# Fitting a helical minibinder to a nucleotidyltransferase domain

The surface covered by this minibinder was a patch of short helices, a connecting loop and a neighboring strand. A proline and a phenylalanine gave it a nonpolar center, bordered by arginines and acidic side chains. It belonged to a nucleotidyltransferase domain-containing protein from a Chloroflexota bacterium. All structures and outcomes described here were computed, and none was measured in an experiment.

Target sequence: MNPRRTRQVRTRKNKRVAPREIRAVVKKITQHFDPERVILFGSYAYGKPNAFSDVDLLVVLKTHERPRAKQIEIVRALSPHPFGMDILVRTPEQLEQRIRLGDPFMQEIAQRGKVLYERPRR

Starting binder, 70 residues: IIALMERLIEKIRPLAKGDDDGEDLLRHAESKLEEYKRELRTRNPREIRRKARIFFEAAERSLAYLRRKQ

The binder met the target with its second and third helices. On helix 2, Leu25 and His28 lay against the target's Phe105, while Asp21, Asp24, Arg27 and Lys32 formed salt bridges around them. On helix 3, Arg61 rested on the target's Pro104, and Tyr65 covered the target from Leu101 to Asp103. Each variant was made from the best design so far, called the working design, and compared with it.

## The central patch and its surroundings

The first variant combined D21E and L25I and was predicted to bind far worse. The binder's Asp21 had paired with target Arg98, and its Leu25 had nestled against target Asp103, Pro104 and Phe105. Afterward, the binder could not be placed reliably. A longer acid or a side chain branched nearer the backbone may have spoiled the fit, but the two effects could not be separated.

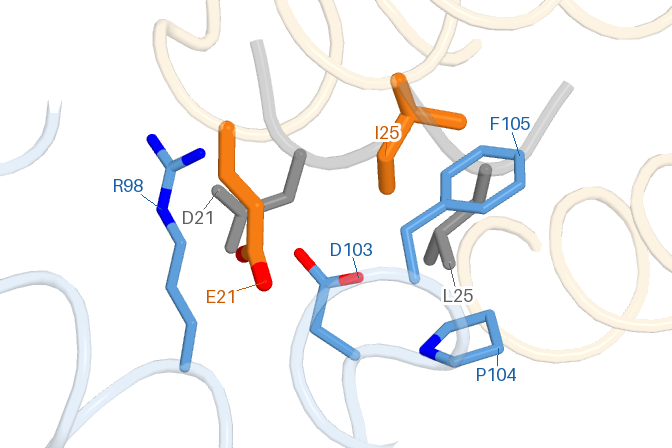
D21E and L25I, with old side chains in gray, new ones in orange, and target Arg98, Asp103, Pro104 and Phe105 in blue. Only one of the repeated predictions is pictured each time, with dashes for its possible hydrogen bonds; some don't hold up in repeat predictions, and the text doesn't count them.

R61M with S62M, on helix 3, was predicted to be tolerated, with no clear gain or loss. The binder adopted a different pose, in which position 61 left target Pro104 and lay against target Gln71, Ile72 and Val75. Position 62 lost its faint touch on Pro104. The new contacts may have offset the old ones, and the starting design was retained.

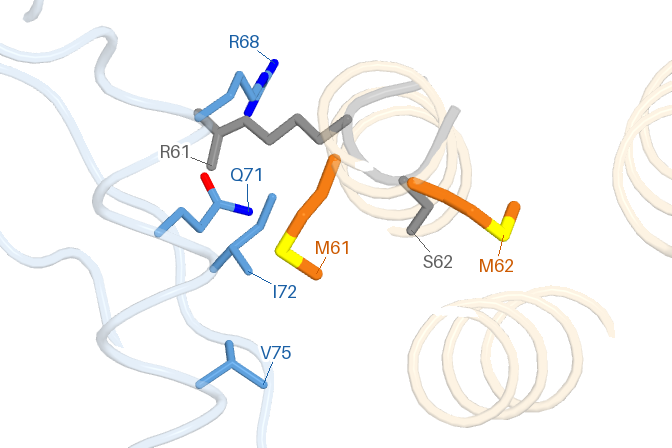
R61M and S62M near target Arg68, Gln71, Ile72 and Val75, with the old binder laid onto the new pose.

T42S was predicted to improve binding. This helix 2 position made no lasting contact with the target as either threonine or serine, so the contacts did not explain why removing a methyl group helped. The variant became the working design.

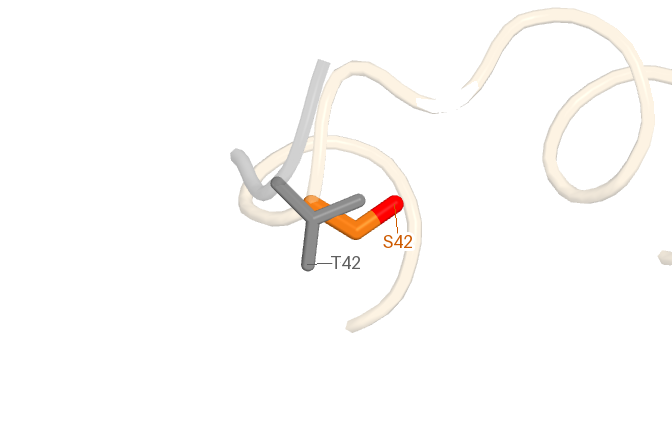
T42S, with no target residue close enough to be drawn.

The pair E23D and L25V was computed to be unfavorable. The binder's Glu23 had formed a salt bridge with target Arg68, which the shorter aspartate hardly reached. Val25 kept target Pro104 but gave up Asp103 and Phe105. Nearby, binder His28 gained contact with Pro104, while binder Asp24 lost its bridge to target Arg98. Either shortened side chain could have been responsible.

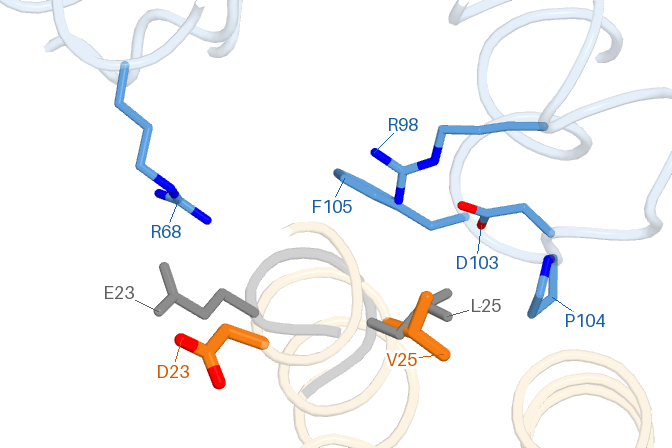
E23D and L25V with target Arg68, Arg98, Asp103, Pro104 and Phe105.

With E23L alone, the design was expected to be a much weaker binder. Leucine could not replace the charge pairing with target Arg68, and the pose shifted. Binder Leu25 slipped off target Asp103 and Pro104, and binder Asp24 off Phe105. New contacts with target Arg66, Gln71 and Asp54 apparently did not make up for the loosened center.

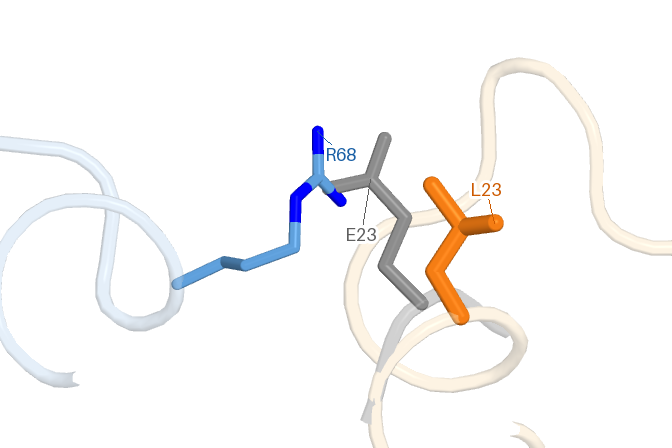
E23L beside target Arg68, with the old binder laid onto the new pose.

## Helix 3 and the target's proline

R61G was predicted to impair binding. In the working design, Arg61 lay across target Pro104 and hydrogen-bonded to target Gln107. With glycine, the binder took another pose, where this position only grazed target Arg68. Glycine has no side chain to cover a proline ring and tends to destabilize helices, and both properties may have mattered.

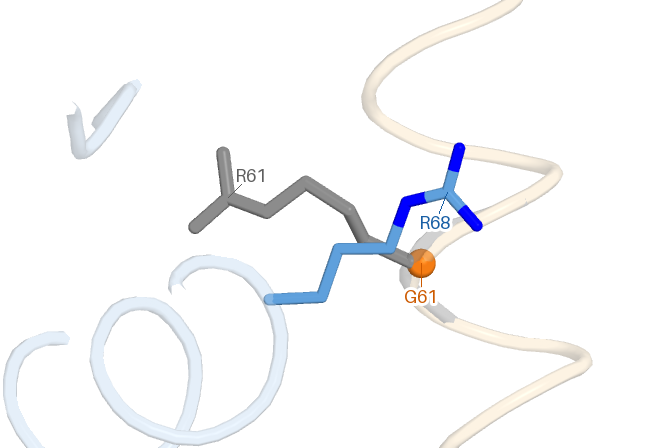
R61G and target Arg68, with the old binder superimposed on the new pose.

Combining S42T with R61G also gave a design predicted to bind worse. The restored Thr42 stayed clear of the target, while position 61 again lost target Pro104 and Gln107 in a changed pose. This resembled the result for glycine alone, and Ser42 stayed in the working design.

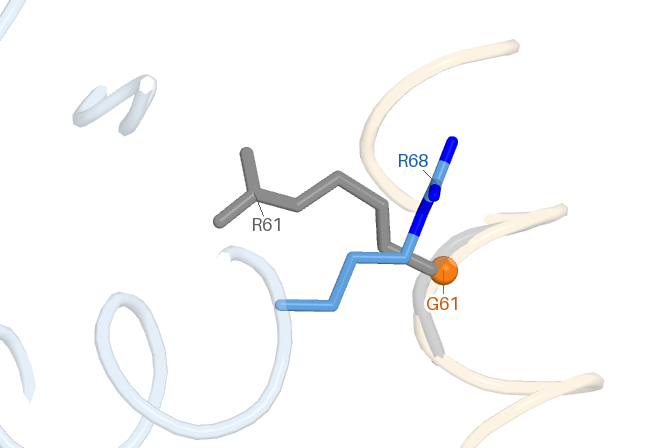
The R61G edit of this pair near target Arg68, with the old binder laid onto the new pose.

A58F was predicted to be very damaging. The binder's Ala58 had only brushed target Pro104, whereas phenylalanine pressed against both Pro104 and Phe105. Meanwhile, binder Leu25 lost contact with target Asp103. The ring may have crowded a region that already fitted closely, a reminder that added contact need not make a better interface.

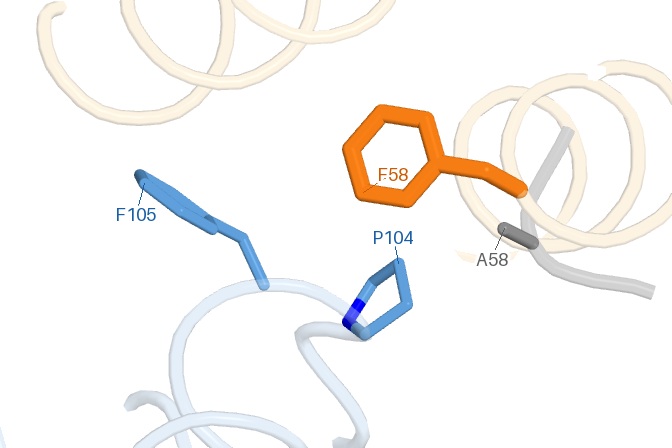
A58F beside target Pro104 and Phe105.

The S62A variant was expected to be a weaker binder. Its alanine made no steady contact where serine had lightly touched target Pro104, and the pose changed. Alanine generally suits a helix, and the loss of so marginal a contact did not readily explain the result.

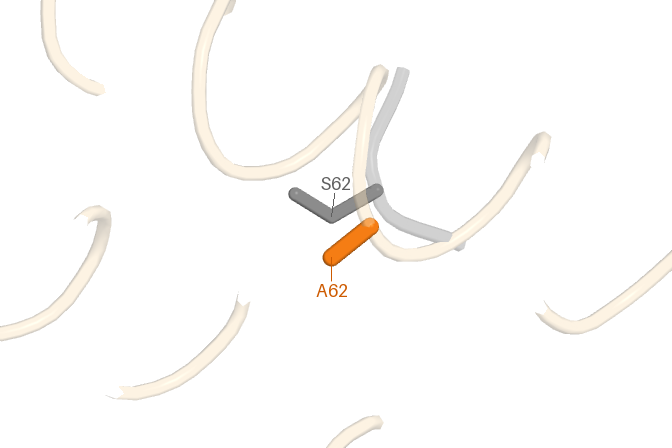
S62A with the old binder laid onto the new pose and no target residue near enough to be drawn.

## The charged border and the loop

Together, D24N and K32R were computed to be highly unfavorable. The binder's Asp24 had bridged to target Arg90 and Arg98 while touching Leu88 and Phe105, and its Lys32 had paired with target Glu108. No dependable pose emerged for the variant. Since asparagine removed a charge and arginine preserved one, D24N seemed the likelier cause, though neither edit was tried alone.

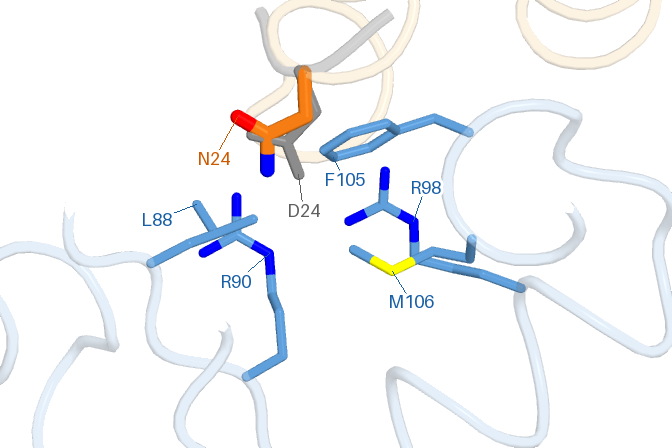
D24N among target Leu88, Arg90, Arg98, Phe105 and Met106, with the variant laid onto the earlier pose.

Y65N was predicted to impair binding severely. The binder's Tyr65 had lain against target Leu101 and Asp103, and with asparagine there the complex became uncertain. This single edit suggested that the loop needed a broad surface against it, which a small polar amide could not supply.

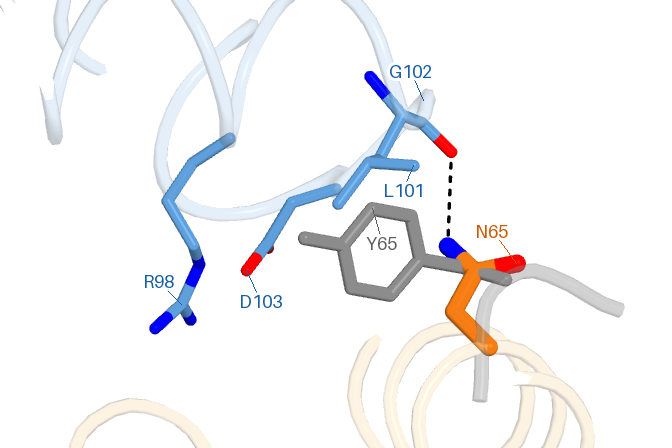
Y65N with target Arg98, Leu101, Gly102 and Asp103.

A variant carrying D20E and R27K was predicted to bind much worse. Binder Asp20 had formed a salt bridge with target Arg68, and binder Arg27 with target Asp86. Although both charges were preserved, the binder no longer had a well-defined position. Altered reach or geometry at either site may have been enough.

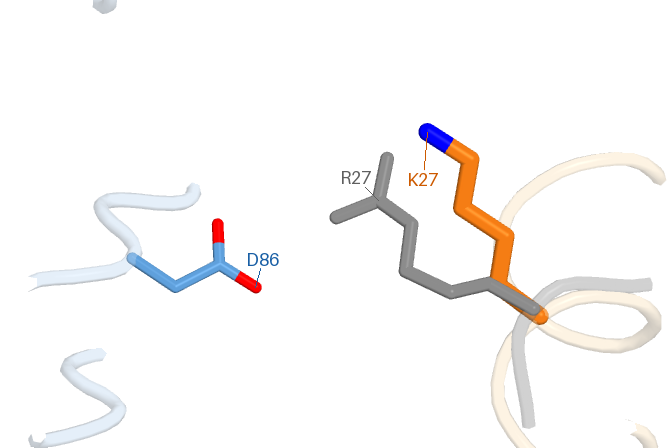
R27K near target Asp86, with the variant laid onto the earlier pose.

## Helix 2 and the target's phenylalanine

H28F with K37R was predicted to improve binding greatly. The binder's His28 had touched target Phe105 and hydrogen-bonded to Glu108. Phenylalanine gave up that bond but packed against target Pro104, Phe105 and Glu108, while position 37 had no steady target contact before or after. A nonpolar ring on a nonpolar patch was the more plausible source of the gain, although no variant isolated it. Both edits entered the working design.

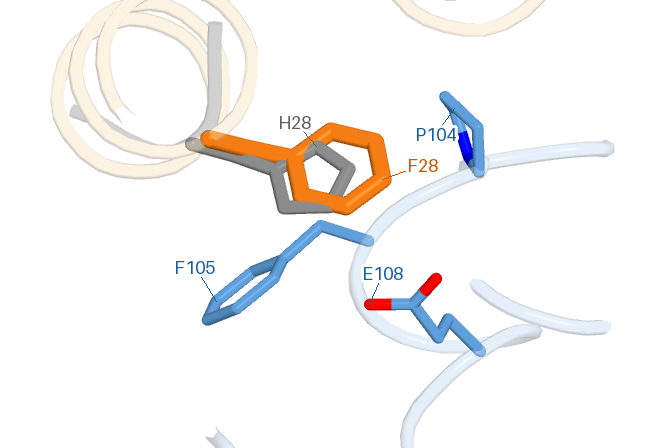
H28F with target Pro104, Phe105 and Glu108.

L25F with F28E was predicted to be highly damaging. Binder Leu25 and Phe28 had jointly covered target Pro104 and Phe105, and the variant could not be positioned with confidence. Glutamate would have put a negative charge beside nonpolar rings and target Glu108, while phenylalanine at 25 may have been too bulky. Either or both could have contributed.

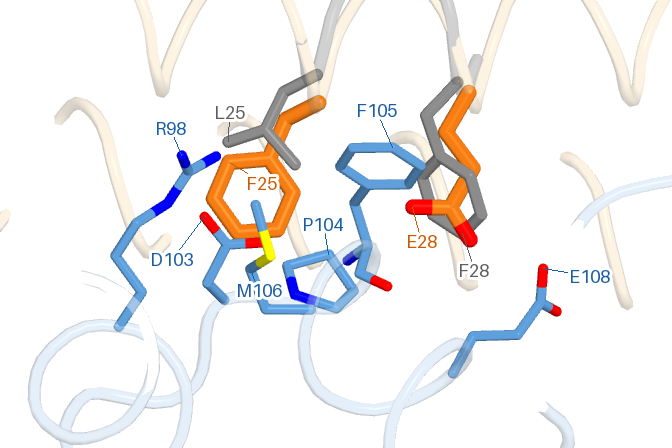
L25F and F28E near target Asp103, Pro104, Phe105 and Glu108, with the variant laid onto the earlier pose.

## The flanks of the central patch

R27K on its own left predicted binding about the same. By now, binder Arg27 only skimmed target Leu88, and lysine made no persistent contact. Binder Asp20 and Glu23 regained salt bridges to target Arg68 without a net benefit, and the edit was not kept. This cast suspicion on D20E in the earlier pair, but only tentatively, because Arg27 had then been paired with target Asp86.

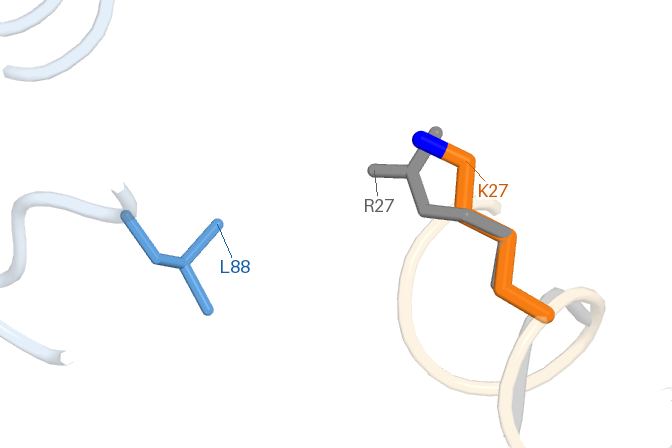
R27K beside target Leu88.

R61G, made this time in the design containing Phe28 and Arg37, was computed to be strongly unfavorable. It removed the side chain that met target Pro104 and Gln107, and no reliable pose remained. The edits on helix 2 had evidently not made this part of helix 3 dispensable.

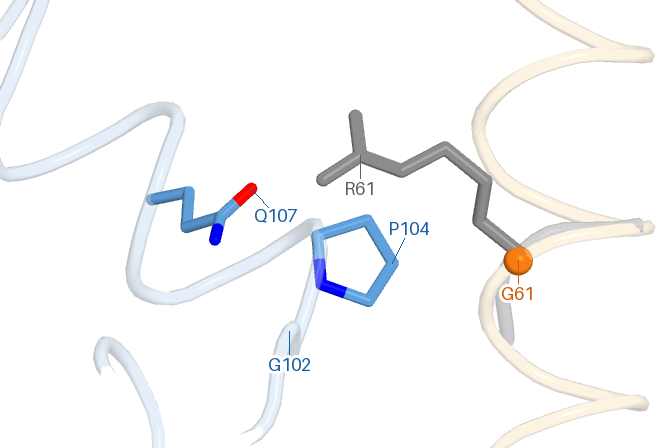
R61G with target Gly102, Pro104 and Gln107, with the variant laid onto the earlier pose.

The D21P variant was expected to be a far weaker binder. Its parent's Asp21 had formed a salt bridge with target Arg98, despite sitting near the like charge of target Asp103. Proline touched Asp103 instead, in a different pose. Any relief from repulsion was probably outweighed by the lost bridge or by proline's tendency to distort a helix.

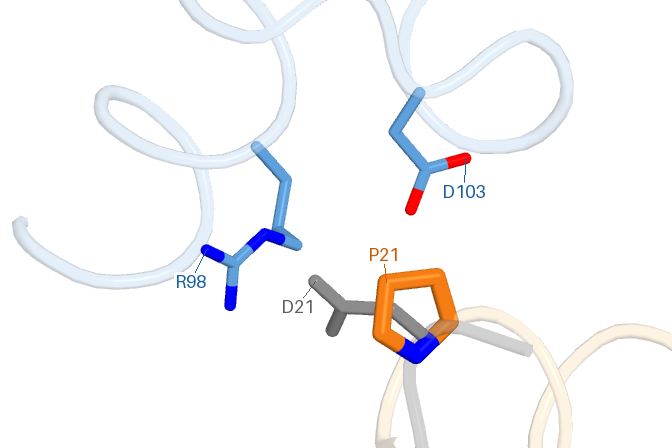
D21P with target Arg98 and Asp103.

L33A together with R61E was predicted to bind far worse. Binder Leu33 had made no stable contact with the target, whereas Arg61 had engaged target Pro104 and Gln107. The variant's placement was uncertain. Glutamate may have been repelled by target Asp103, and trimming Leu33 may have loosened the binder's own packing, so the loss could not be assigned to one edit.

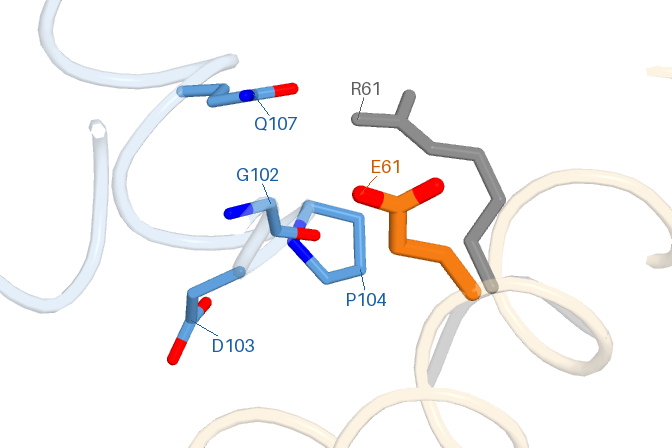
R61E near target Gly102, Asp103, Pro104 and Gln107, with the variant laid onto the earlier pose.

## The interface as a whole

The best design carried H28F, K37R and T42S. It was predicted to bind far better than the starting design, with a confidently modelled interface.

Final binder: IIALMERLIEKIRPLAKGDDDGEDLLRFAESKLEEYRRELRSRNPREIRRKARIFFEAAERSLAYLRRKQ

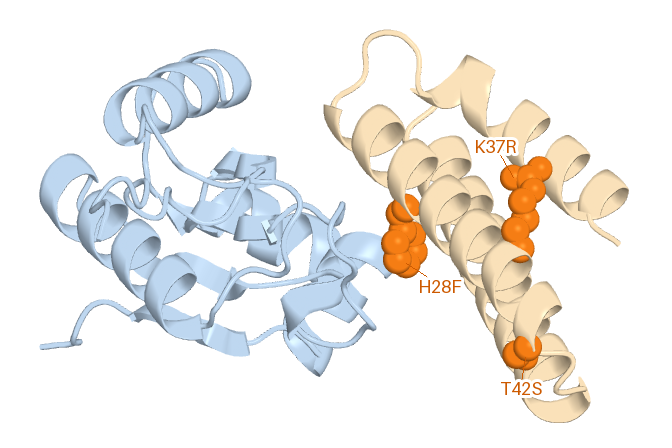
The whole final complex, with the target in pale blue, the binder in pale orange and side chains that differ from the start as orange spheres.

The predictions favored a close nonpolar fit over target Pro104 and Phe105, supplied by leucine at binder position 25 and phenylalanine at 28, with a small alanine at 58. On helix 3, they favored the broad ring of Tyr65 against target Leu101 and Asp103, and a long side chain at 61. Arginine there reached both Pro104 and Gln107, while methionine was tolerated alongside S62M in another pose.

Around that center, the favored design matched the target's charges, with binder Asp21 and Asp24 facing target Arg98, Asp24 also reaching Arg90, and binder Lys32 facing Glu108. The binder's own Arg68 hydrogen-bonded to the backbone of target Leu101, though it was never varied. Serine was preferred to threonine at binder position 42 and to alanine at 62, for reasons the contacts left open.

The predictions argued against glycine at binder position 61, proline at 21, leucine in place of the acid at 23, a bulky ring at 58 and a small amide at 65. Every variant that replaced Leu25 was also predicted to bind worse, although each carried a second edit. Overall, they favored covering the target's nonpolar center without crowding it, while preserving both the charge and the reach of the salt bridges closest to it.